# Nanobody variants against an Anaerostipes HPt domain-containing protein

The nanobody covered a mostly helical surface of an HPt domain-containing protein from Anaerostipes, where a hydrophobic patch lies beside a helix bearing small, polar and basic residues. All structures were modeled, and the effects on binding are estimates that have not been tested experimentally.

Target sequence: MNLEDFYRGRGEDYPVIIGRFMGNENLLKKFVKNFPDDPTYGRLCEAMEAKDWPQVEMSAHTLKGVAANLSFSKLFQASADLVSVIREQETEKADGLFSEVQKAYKEVVQGISGLD

Starting nanobody: QVQLVESGGGVVQPGRSLRLSCAASGSIENLFDMGWYRQAPGKQRELVASINIFIHFTNYADSVKGRFTISRDNSKNTMYLQMNSLKPEDTAVYYCYAEKIDPGSAGSLKISEYWGQGTQVTVSS

Backbone model:
């Protein structure tokens, strides 16, 4: 599966995305393929297990930003929702929203494994 | 709700250097991309350099590679453009640029663009 099919299969607007990278498909593919190695998701998981809400907020915010830069829209939205409930001190909702983050993260990583 | 203020433009001789600054303020949490555009008289605005803030990736137009360096001070929300070995062809108004991304309705994304006022760079003998 090539990079364009990867993004189109995810419902993303590839022309807009590649425009942000000045048409450099090889470079964008490098960052996409490296995304599973980004430690932020692991840090978020650890913070959630420890109920370290400041670290949950920080890690979810960073994951949100990485998802924005790589145009992973569902992961962006799920991460943003988690940040929001932590900031609003509605931490009883965090487990459900974290579940949505995990689901979106796994879908991205699975998609990347099929990327040439 | 996002303000971008450029500084550092001026008149210099060919071969000299300038450093432009762009300070971002306001609702800046969701800025995810920043950069510099330039527009010379009678020409279209062109992207010079940009930073993907969260993946820490920098992009350069071919015409400036090796001469210009973009950087960002995360603690000050300030972006810089170091312009070395300036040529008359670099004469332009330079604009600071930023993109902000927010959650949209029904899981969509909303991207907003912000621009500075521009700062003049003139390279002449």
């Amino acid at each position: 599966m090539n990079l364009e099919d990867f993004y189109r299969g995810r419902g993303e607007d590839y022309p807009v995305i590649i425009g942000r990278f000045m048409g450099n498909e090889n470079l964008l593919k490098k960052f996409v393929k490296n995304f599973p190695d980004d430690p932020t998701y692991g840090r978020l998981c650890e913070a959630m297990e420890a109920k370290d809400w400041p670290q949950v907020e920080m890690s979810a915010h960073t994951l949100k930003g990485v998802a924005a830069n790589l145009s992973f829209s569902k992961l962006f939205q799920a991460s943003a929702d988690l940040v929001s409930v932590i900031r609003e001190q509605e931490t009883e909702k965090a487990d459900g929203l974290f579940s949505e983050v995990q689901k979106a993260y796994k879908e991205v990583v699975q998609g990347i494994s099929g990327l040439d | 709700q996002v303000q971008l203020v450029e500084s550092g433009g001026g008149v210099v001789q060919p071969g000299r250097s300038l450093r432009l600054s762009c300070a971002a303020s306001g609702s800046i949490e969701n800025l995810f991309d920043m950069g510099w555009y330039r527009q010379a008289p009678g020409k279209q605005r062109e992207l010079v350099a940009s930073i993907n803030i969260f993946i820490h990736f920098t992009n350069y137009a071919d015409s400036v590679k090796g001469r210009f360096t973009i950087s960002r001070d995360n603690s000050k929300n300030t972006m810089y453009l170091q312009m070395n070995s300036l040529k008359p062809e670099d004469t332009a108004v330079y604009y600071c640029y930023a993109e902000k991304i927010d959650p949209g309705s029904a899981g969509s994304l909303k991207i907003s663009e912000y621009w500075g006022q521009g700062t003049q760079v003139t390279v002449s003998s």

Residues are numbered sequentially along each chain, without an antibody numbering scheme. Every change was made in the nanobody, and each design was compared with its parent, the best design up to that point.

## 1. Phe54Tyr

Phe54Tyr gave a poorer predicted binder. In the parent, this CDR2 ring lay against target Gly65 and Val66, and its backbone hydrogen-bonded to target Asn69. Tyrosine adds only a hydroxyl, but the variant could not be placed reliably, leaving the cause unclear.

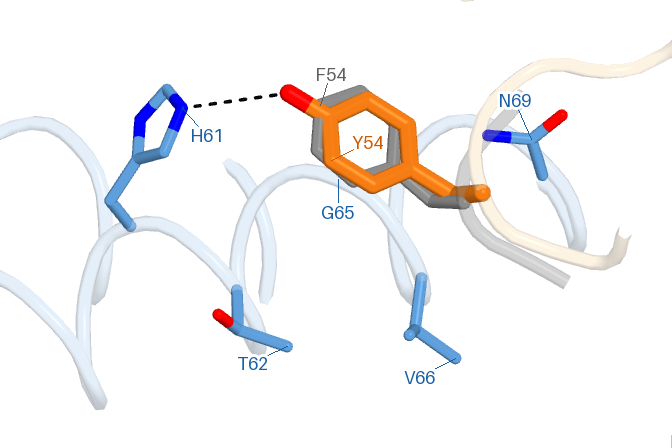
Phe54Tyr near target His61, Gly65, Val66 and Asn69, with the old side chain gray, the new one orange and target residues blue. Dashes in these pictures mark polar contacts in a single prediction; the description keeps to bonds found in a majority of the models.

## 2. Glu29Trp/Asn30Tyr/Phe54Ser

With Glu29Trp/Asn30Tyr/Phe54Ser, the nanobody was a much poorer predicted binder. In CDR1, Glu29 had touched target His61 and formed a salt bridge with Arg87, while Asn30 had hydrogen-bonded to target Lys64. No dependable complex emerged. Losing these polar side chains or the ring at 54 could each have contributed.

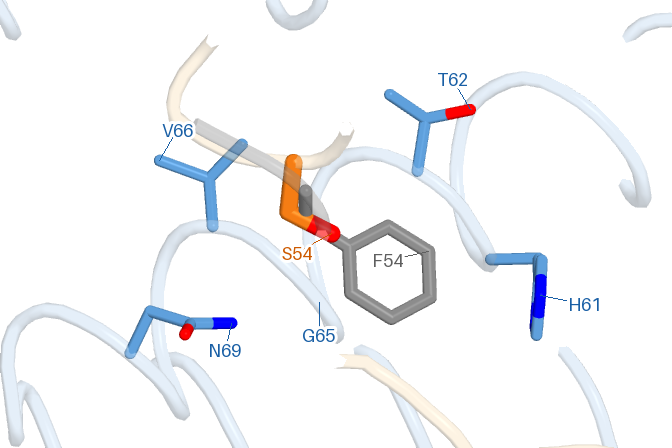
Phe54Ser beside target Gly65, Val66 and Asn69.

## 3. Glu29Asp/Ser50Phe/Ile55Ser

Glu29Asp/Ser50Phe/Ile55Ser produced a far poorer predicted binder. Ile55 of CDR2 had nestled among target Phe21, Phe31, Asn69 and Leu70, a largely nonpolar site that serine would probably fill badly. However, the acid facing target Arg87 was also shortened, and a ring replaced Ser50 at the edge of target Met22. The binding mode was uncertain and the effects inseparable.

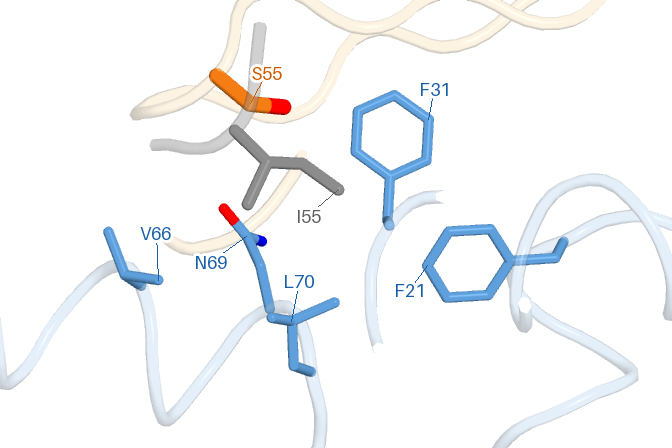
Ile55Ser overlaid on the parent's pose, with target Phe21, Phe31, Asn69 and Leu70.

## 4. Phe57Ile

Phe57Ile alone made a much poorer predicted binder. The CDR2 phenylalanine had rested against target Phe21, Leu27 and Phe31. Although the variant had no reliable placement, the result suggested that this patch needs the reach or flat face of a ring as well as hydrophobicity.

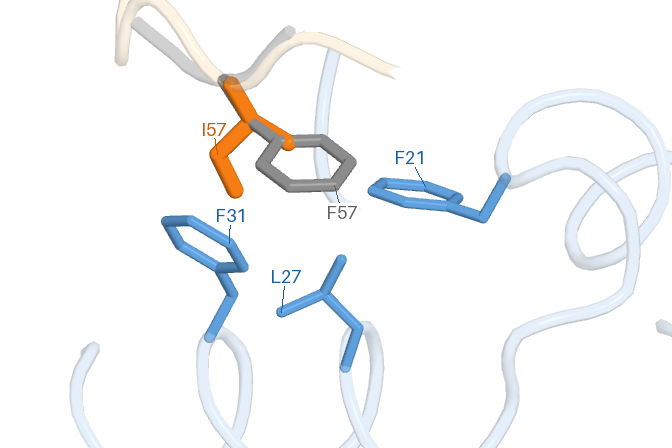
Phe57Ile superimposed on the parent's pose, with target Phe21, Leu27 and Phe31.

## 5. Glu99Tyr/Gly107Gln/Leu109His

The CDR3 variant Glu99Tyr/Gly107Gln/Leu109His was a poorer predicted binder. Glu99 had formed a salt bridge with target Arg20, Gly107 had grazed target Gln77, and Leu109 had contacted target Ser73 and Phe76. The changes removed a charge and made a nonpolar contact residue more polar, but no trustworthy pose showed which mattered.

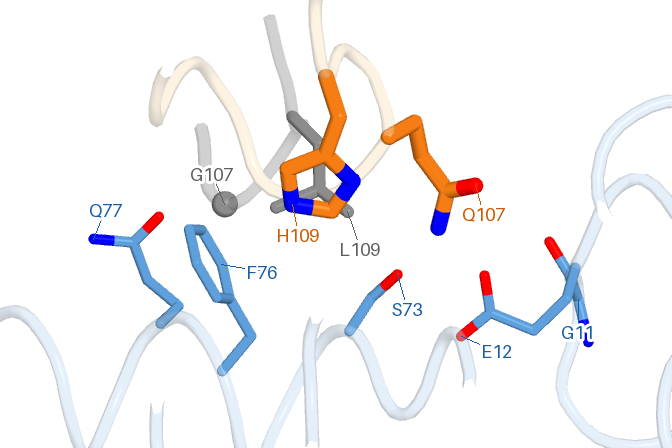
Leu109His and Gly107Gln with target Ser73, Phe76 and Gln77.

## 6. Leu109Met

A poorer predicted binder also resulted from Leu109Met. Methionine is longer and more flexible than the branched leucine that had met target Ser73 and Phe76. Its contacts could not be established, so the decline went unexplained.

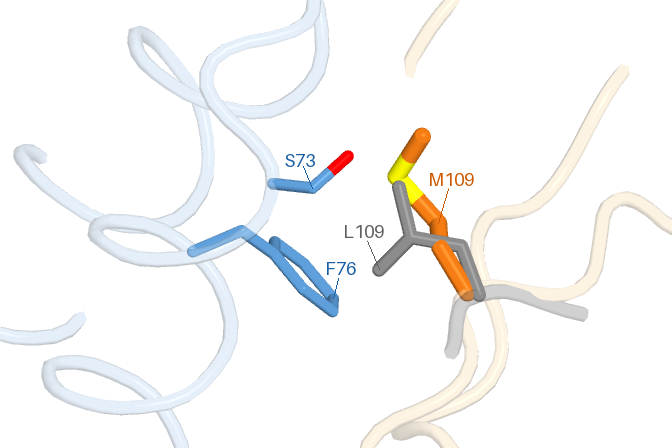
Leu109Met laid onto the parent's pose beside target Ser73 and Phe76.

## 7. Asn52Leu

Asn52Leu yielded a far poorer predicted binder. Asn52 of CDR2 had lain against target Phe21, a neighbor that would ordinarily suit leucine. The complex was not modeled with confidence, and the parent's contacts offered no explanation.

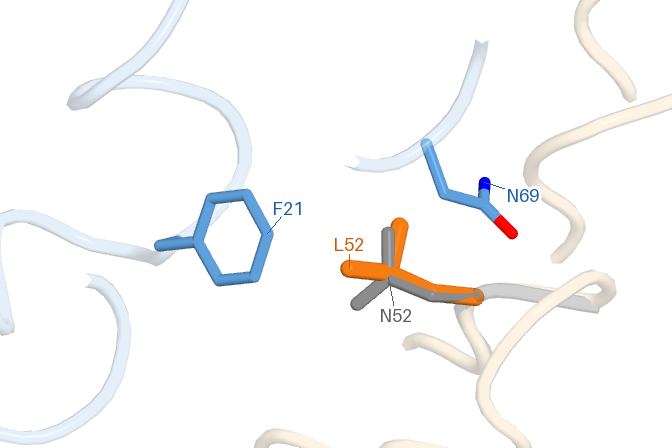
Asn52Leu placed on the parent's pose near target Phe21 and Asn69.

## 8. Asn30Gln/Ile55Leu

The conservative pair Asn30Gln/Ile55Leu was a poorer predicted binder, and the starting nanobody remained the parent. The variant's orientation was uncertain. A longer amide may have disturbed the hydrogen bond to target Lys64, or leucine's different branching may have fitted less well among target Phe21, Phe31 and Leu70.

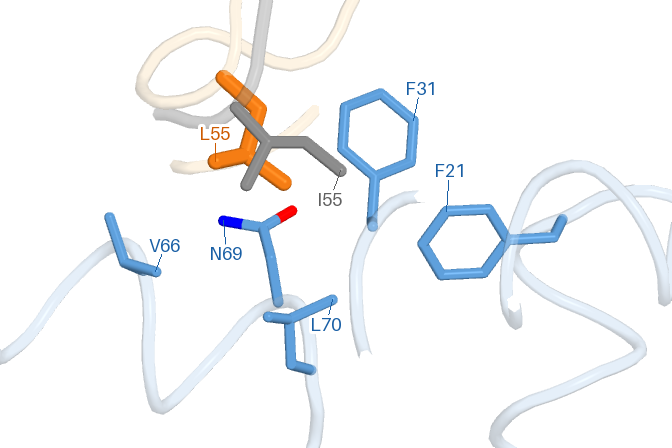
Ile55Leu among target Phe21, Phe31, Asn69 and Leu70.

## 9. Asp33Ile/Phe54Tyr

Asp33Ile/Phe54Tyr gave a better predicted binder, and both changes were carried forward. In CDR1, Asp33 had only skirted target Arg20, whereas isoleucine settled against it, plausibly using the nonpolar part of the arginine. Tyr54 kept the contacts with target Gly65, Val66 and Asn69 and added a hydrogen bond to His61. Nanobody Asn52 lost contact with target Phe21.

Because Phe54Tyr alone had been unfavorable, Asp33Ile made the difference in the tyrosine background. It was not tested with Phe54.

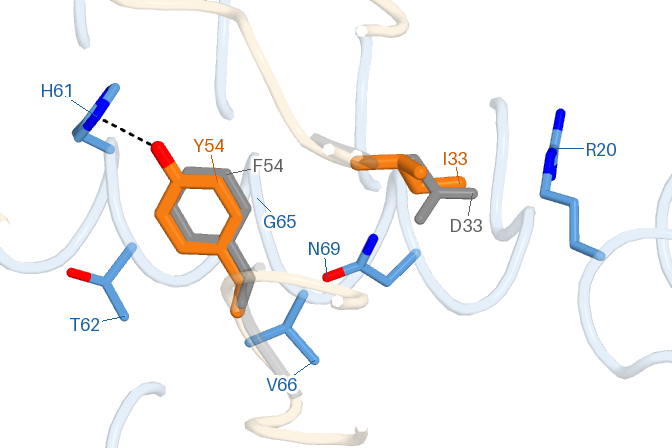
Phe54Tyr and Asp33Ile with target Arg20, His61, Gly65, Val66 and Asn69.

## 10. Asn52Leu

In the new parent, Asn52Leu made a much better predicted binder and was retained. Asparagine had contacted target Asn69, and leucine reached Phe21 as well, probably extending the hydrophobic interface. The salt bridge between nanobody Glu99 and target Arg20 disappeared. The contrast with design 7 implied that leucine helped only once Ile33, Tyr54 or both were present.

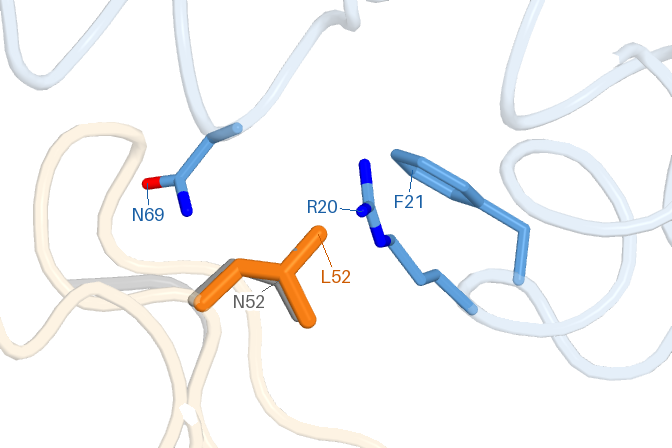
Asn52Leu with target Arg20, Phe21 and Asn69.

## 11. Tyr54Asn/Pro103Gly

Tyr54Asn/Pro103Gly was a far poorer predicted binder. Asn54 still met target Gly65 and Asn69 but lost Val66 and the hydrogen bond to His61. In CDR3, Pro103 had lain against target Phe76 and Ala80, whereas glycine made no lasting contact. Nanobody Leu52 and the Ile53 backbone also lost their interactions with target Asn69. Reduced contact surface and a looser loop were both plausible causes.

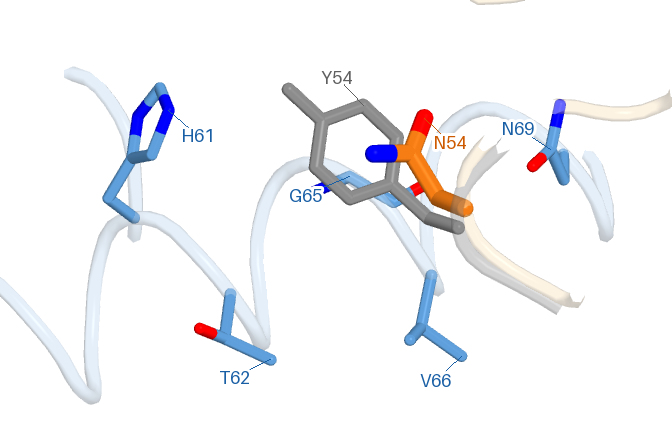
Tyr54Asn facing target His61, Gly65, Val66 and Asn69.

## 12. Ile101Ala/Ser108Gly/Leu109Met

A better predicted binder came from Ile101Ala/Ser108Gly/Leu109Met, which became the parent. Ala101 kept contact with target Phe76 but gave up Ala68. Met109 stayed against target Phe76 and exchanged Ser73 for Ala68 and Ser71, while position 108 remained peripheral. Elsewhere, the Glu29 backbone gained a hydrogen bond to target His61, Tyr54 reached target Thr62, and Pro103 left target Ala80.

Trimming residue 101 may have made room for methionine, which would fit the result of design 6, although no change was isolated in this background.

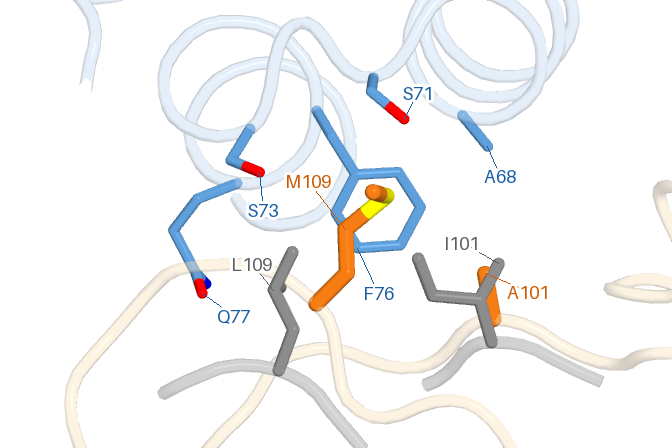
Leu109Met and Ile101Ala with target Ala68, Ser71, Ser73 and Phe76.

## 13. Asn59Asp

Asn59Asp led to a poorer predicted binder. This CDR2 residue still touched target Met22 but no longer hydrogen-bonded to the backbone of target Arg20. A likely reason is that the asparagine amide can donate a hydrogen bond to a carbonyl, which a carboxylate cannot.

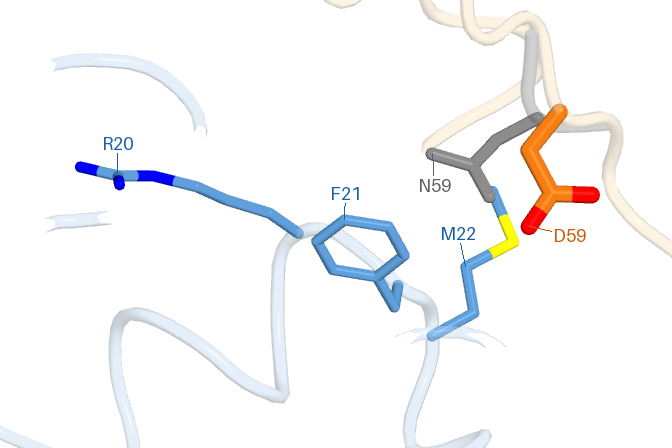
Asn59Asp beside target Arg20, Phe21 and Met22.

## 14. Leu52Phe

Leu52Phe was about as good a predicted binder as the parent and was not kept. The ring retained target Phe21 and Asn69 and added Arg20, and the Glu99 salt bridge returned. Nanobody Ile55, however, lost contact with target Phe21, so gains and losses may have canceled.

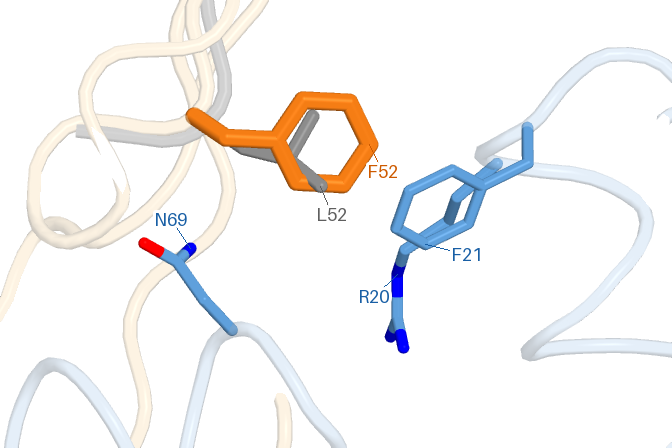
Leu52Phe with target Arg20, Phe21 and Asn69.

## 15. Phe32Arg/Tyr54Asp

With Phe32Arg/Tyr54Asp, the design became a much poorer predicted binder. Phe32 of CDR1 had rested against target Arg20, Ala68 and Asn69, of which arginine kept only Ala68. Asp54 lost target Thr62 and the hydrogen bond to His61. Both positions preserved their backbone hydrogen bonds to target Asn69.

Nanobody Glu29 also lost its bond to target His61 and Leu52 left target Asn69, although the Glu99 salt bridge reappeared. Charged groups probably substituted poorly for the rings, but their separate costs were unknown.

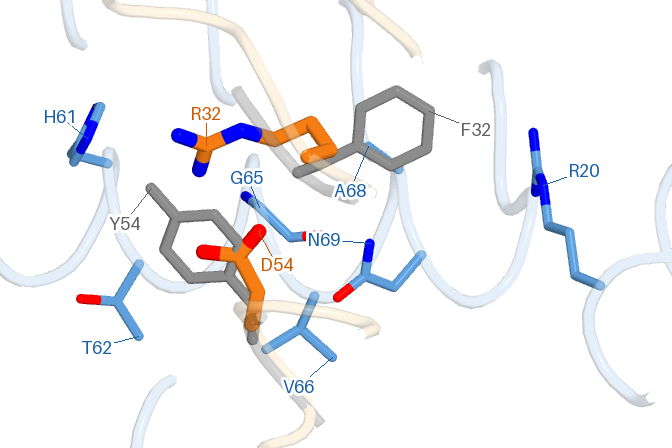
Tyr54Asp and Phe32Arg with target Arg20, His61, Thr62, Ala68 and Asn69.

## 16. Asp102Pro

Asp102Pro resulted in a far poorer predicted binder. Both residues only brushed target Phe76, but the neighboring nanobody Pro103 lost its contact with that ring. Consecutive prolines may have forced CDR3 into a less suitable shape.

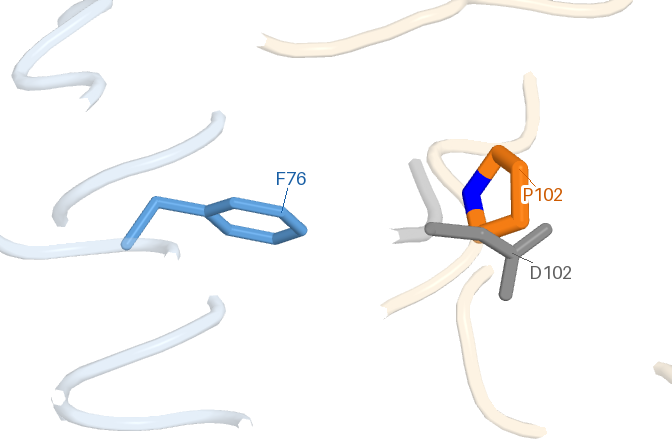
Asp102Pro near target Phe76.

## 17. Glu29Asp/Gly107Asn

Glu29Asp/Gly107Asn was neither a better nor a poorer predicted binder, and the parent was kept. The shorter acid preserved the salt bridge with target Arg87 and the backbone hydrogen bond to His61. Position 107 stayed marginal, grazing target Ser73 instead of Gln77.

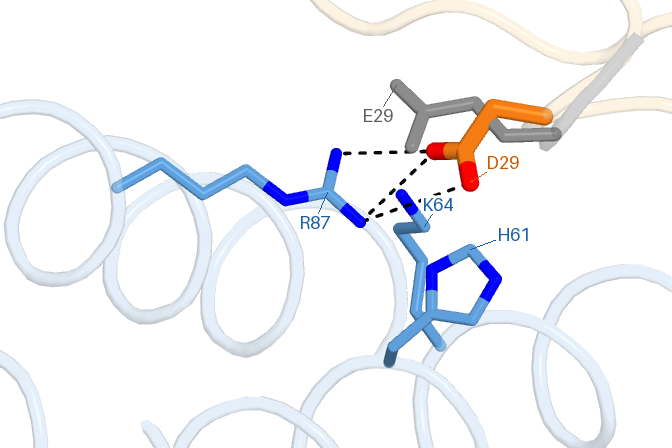
Glu29Asp with target His61, Lys64 and Arg87.

## Final design and target preferences

Design 12 was the best overall, a much better predicted binder than the starting nanobody, with a confidently modeled interface. It carried Asp33Ile/Asn52Leu/Phe54Tyr/Ile101Ala/Ser108Gly/Leu109Met.

Final nanobody: QVQLVESGGGVVQPGRSLRLSCAASGSIENLFIMGWYRQAPGKQRELVASILIYIHFTNYADSVKGRFTISRDNSKNTMYLQMNSLKPEDTAVYYCYAEKADPGSAGGMKISEYWGQGTQVTVSS

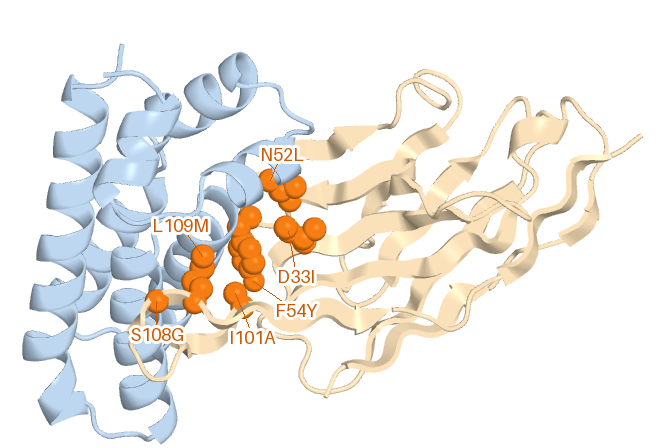
The final complex, with the target pale blue, the nanobody pale orange and side chains differing from the start as orange spheres.

The predictions favored a hydrophobic CDR2 over target Phe21, Leu27, Phe31 and Leu70, with Phe57, Ile55 and, once Ile33 and Tyr54 were present, leucine or phenylalanine at 52. Tyr54 lay along the target helix from His61 to Val66, while Phe32 and Ile33 met target Arg20. Target Asn69 anchored the backbone of nanobody residues 32 and 53 to 55. Around target Phe76, the favored CDR3 combined Ala101, Pro103, Gly108 and Met109.

At the polar margins, the models supported an acid at 29 for target Arg87, Asn30 for target Lys64 and a hydrogen-bond donor at 59 for the target Arg20 backbone. The Glu99 salt bridge appeared dispensable.

The predictions argued against isoleucine at 57, aspartate at 59, proline at 102 and combinations placing small polar or charged residues at 32, 54 or 55. Tyr54, Leu52 and Met109 were each unfavorable alone in the starting nanobody and were favored only alongside other changes.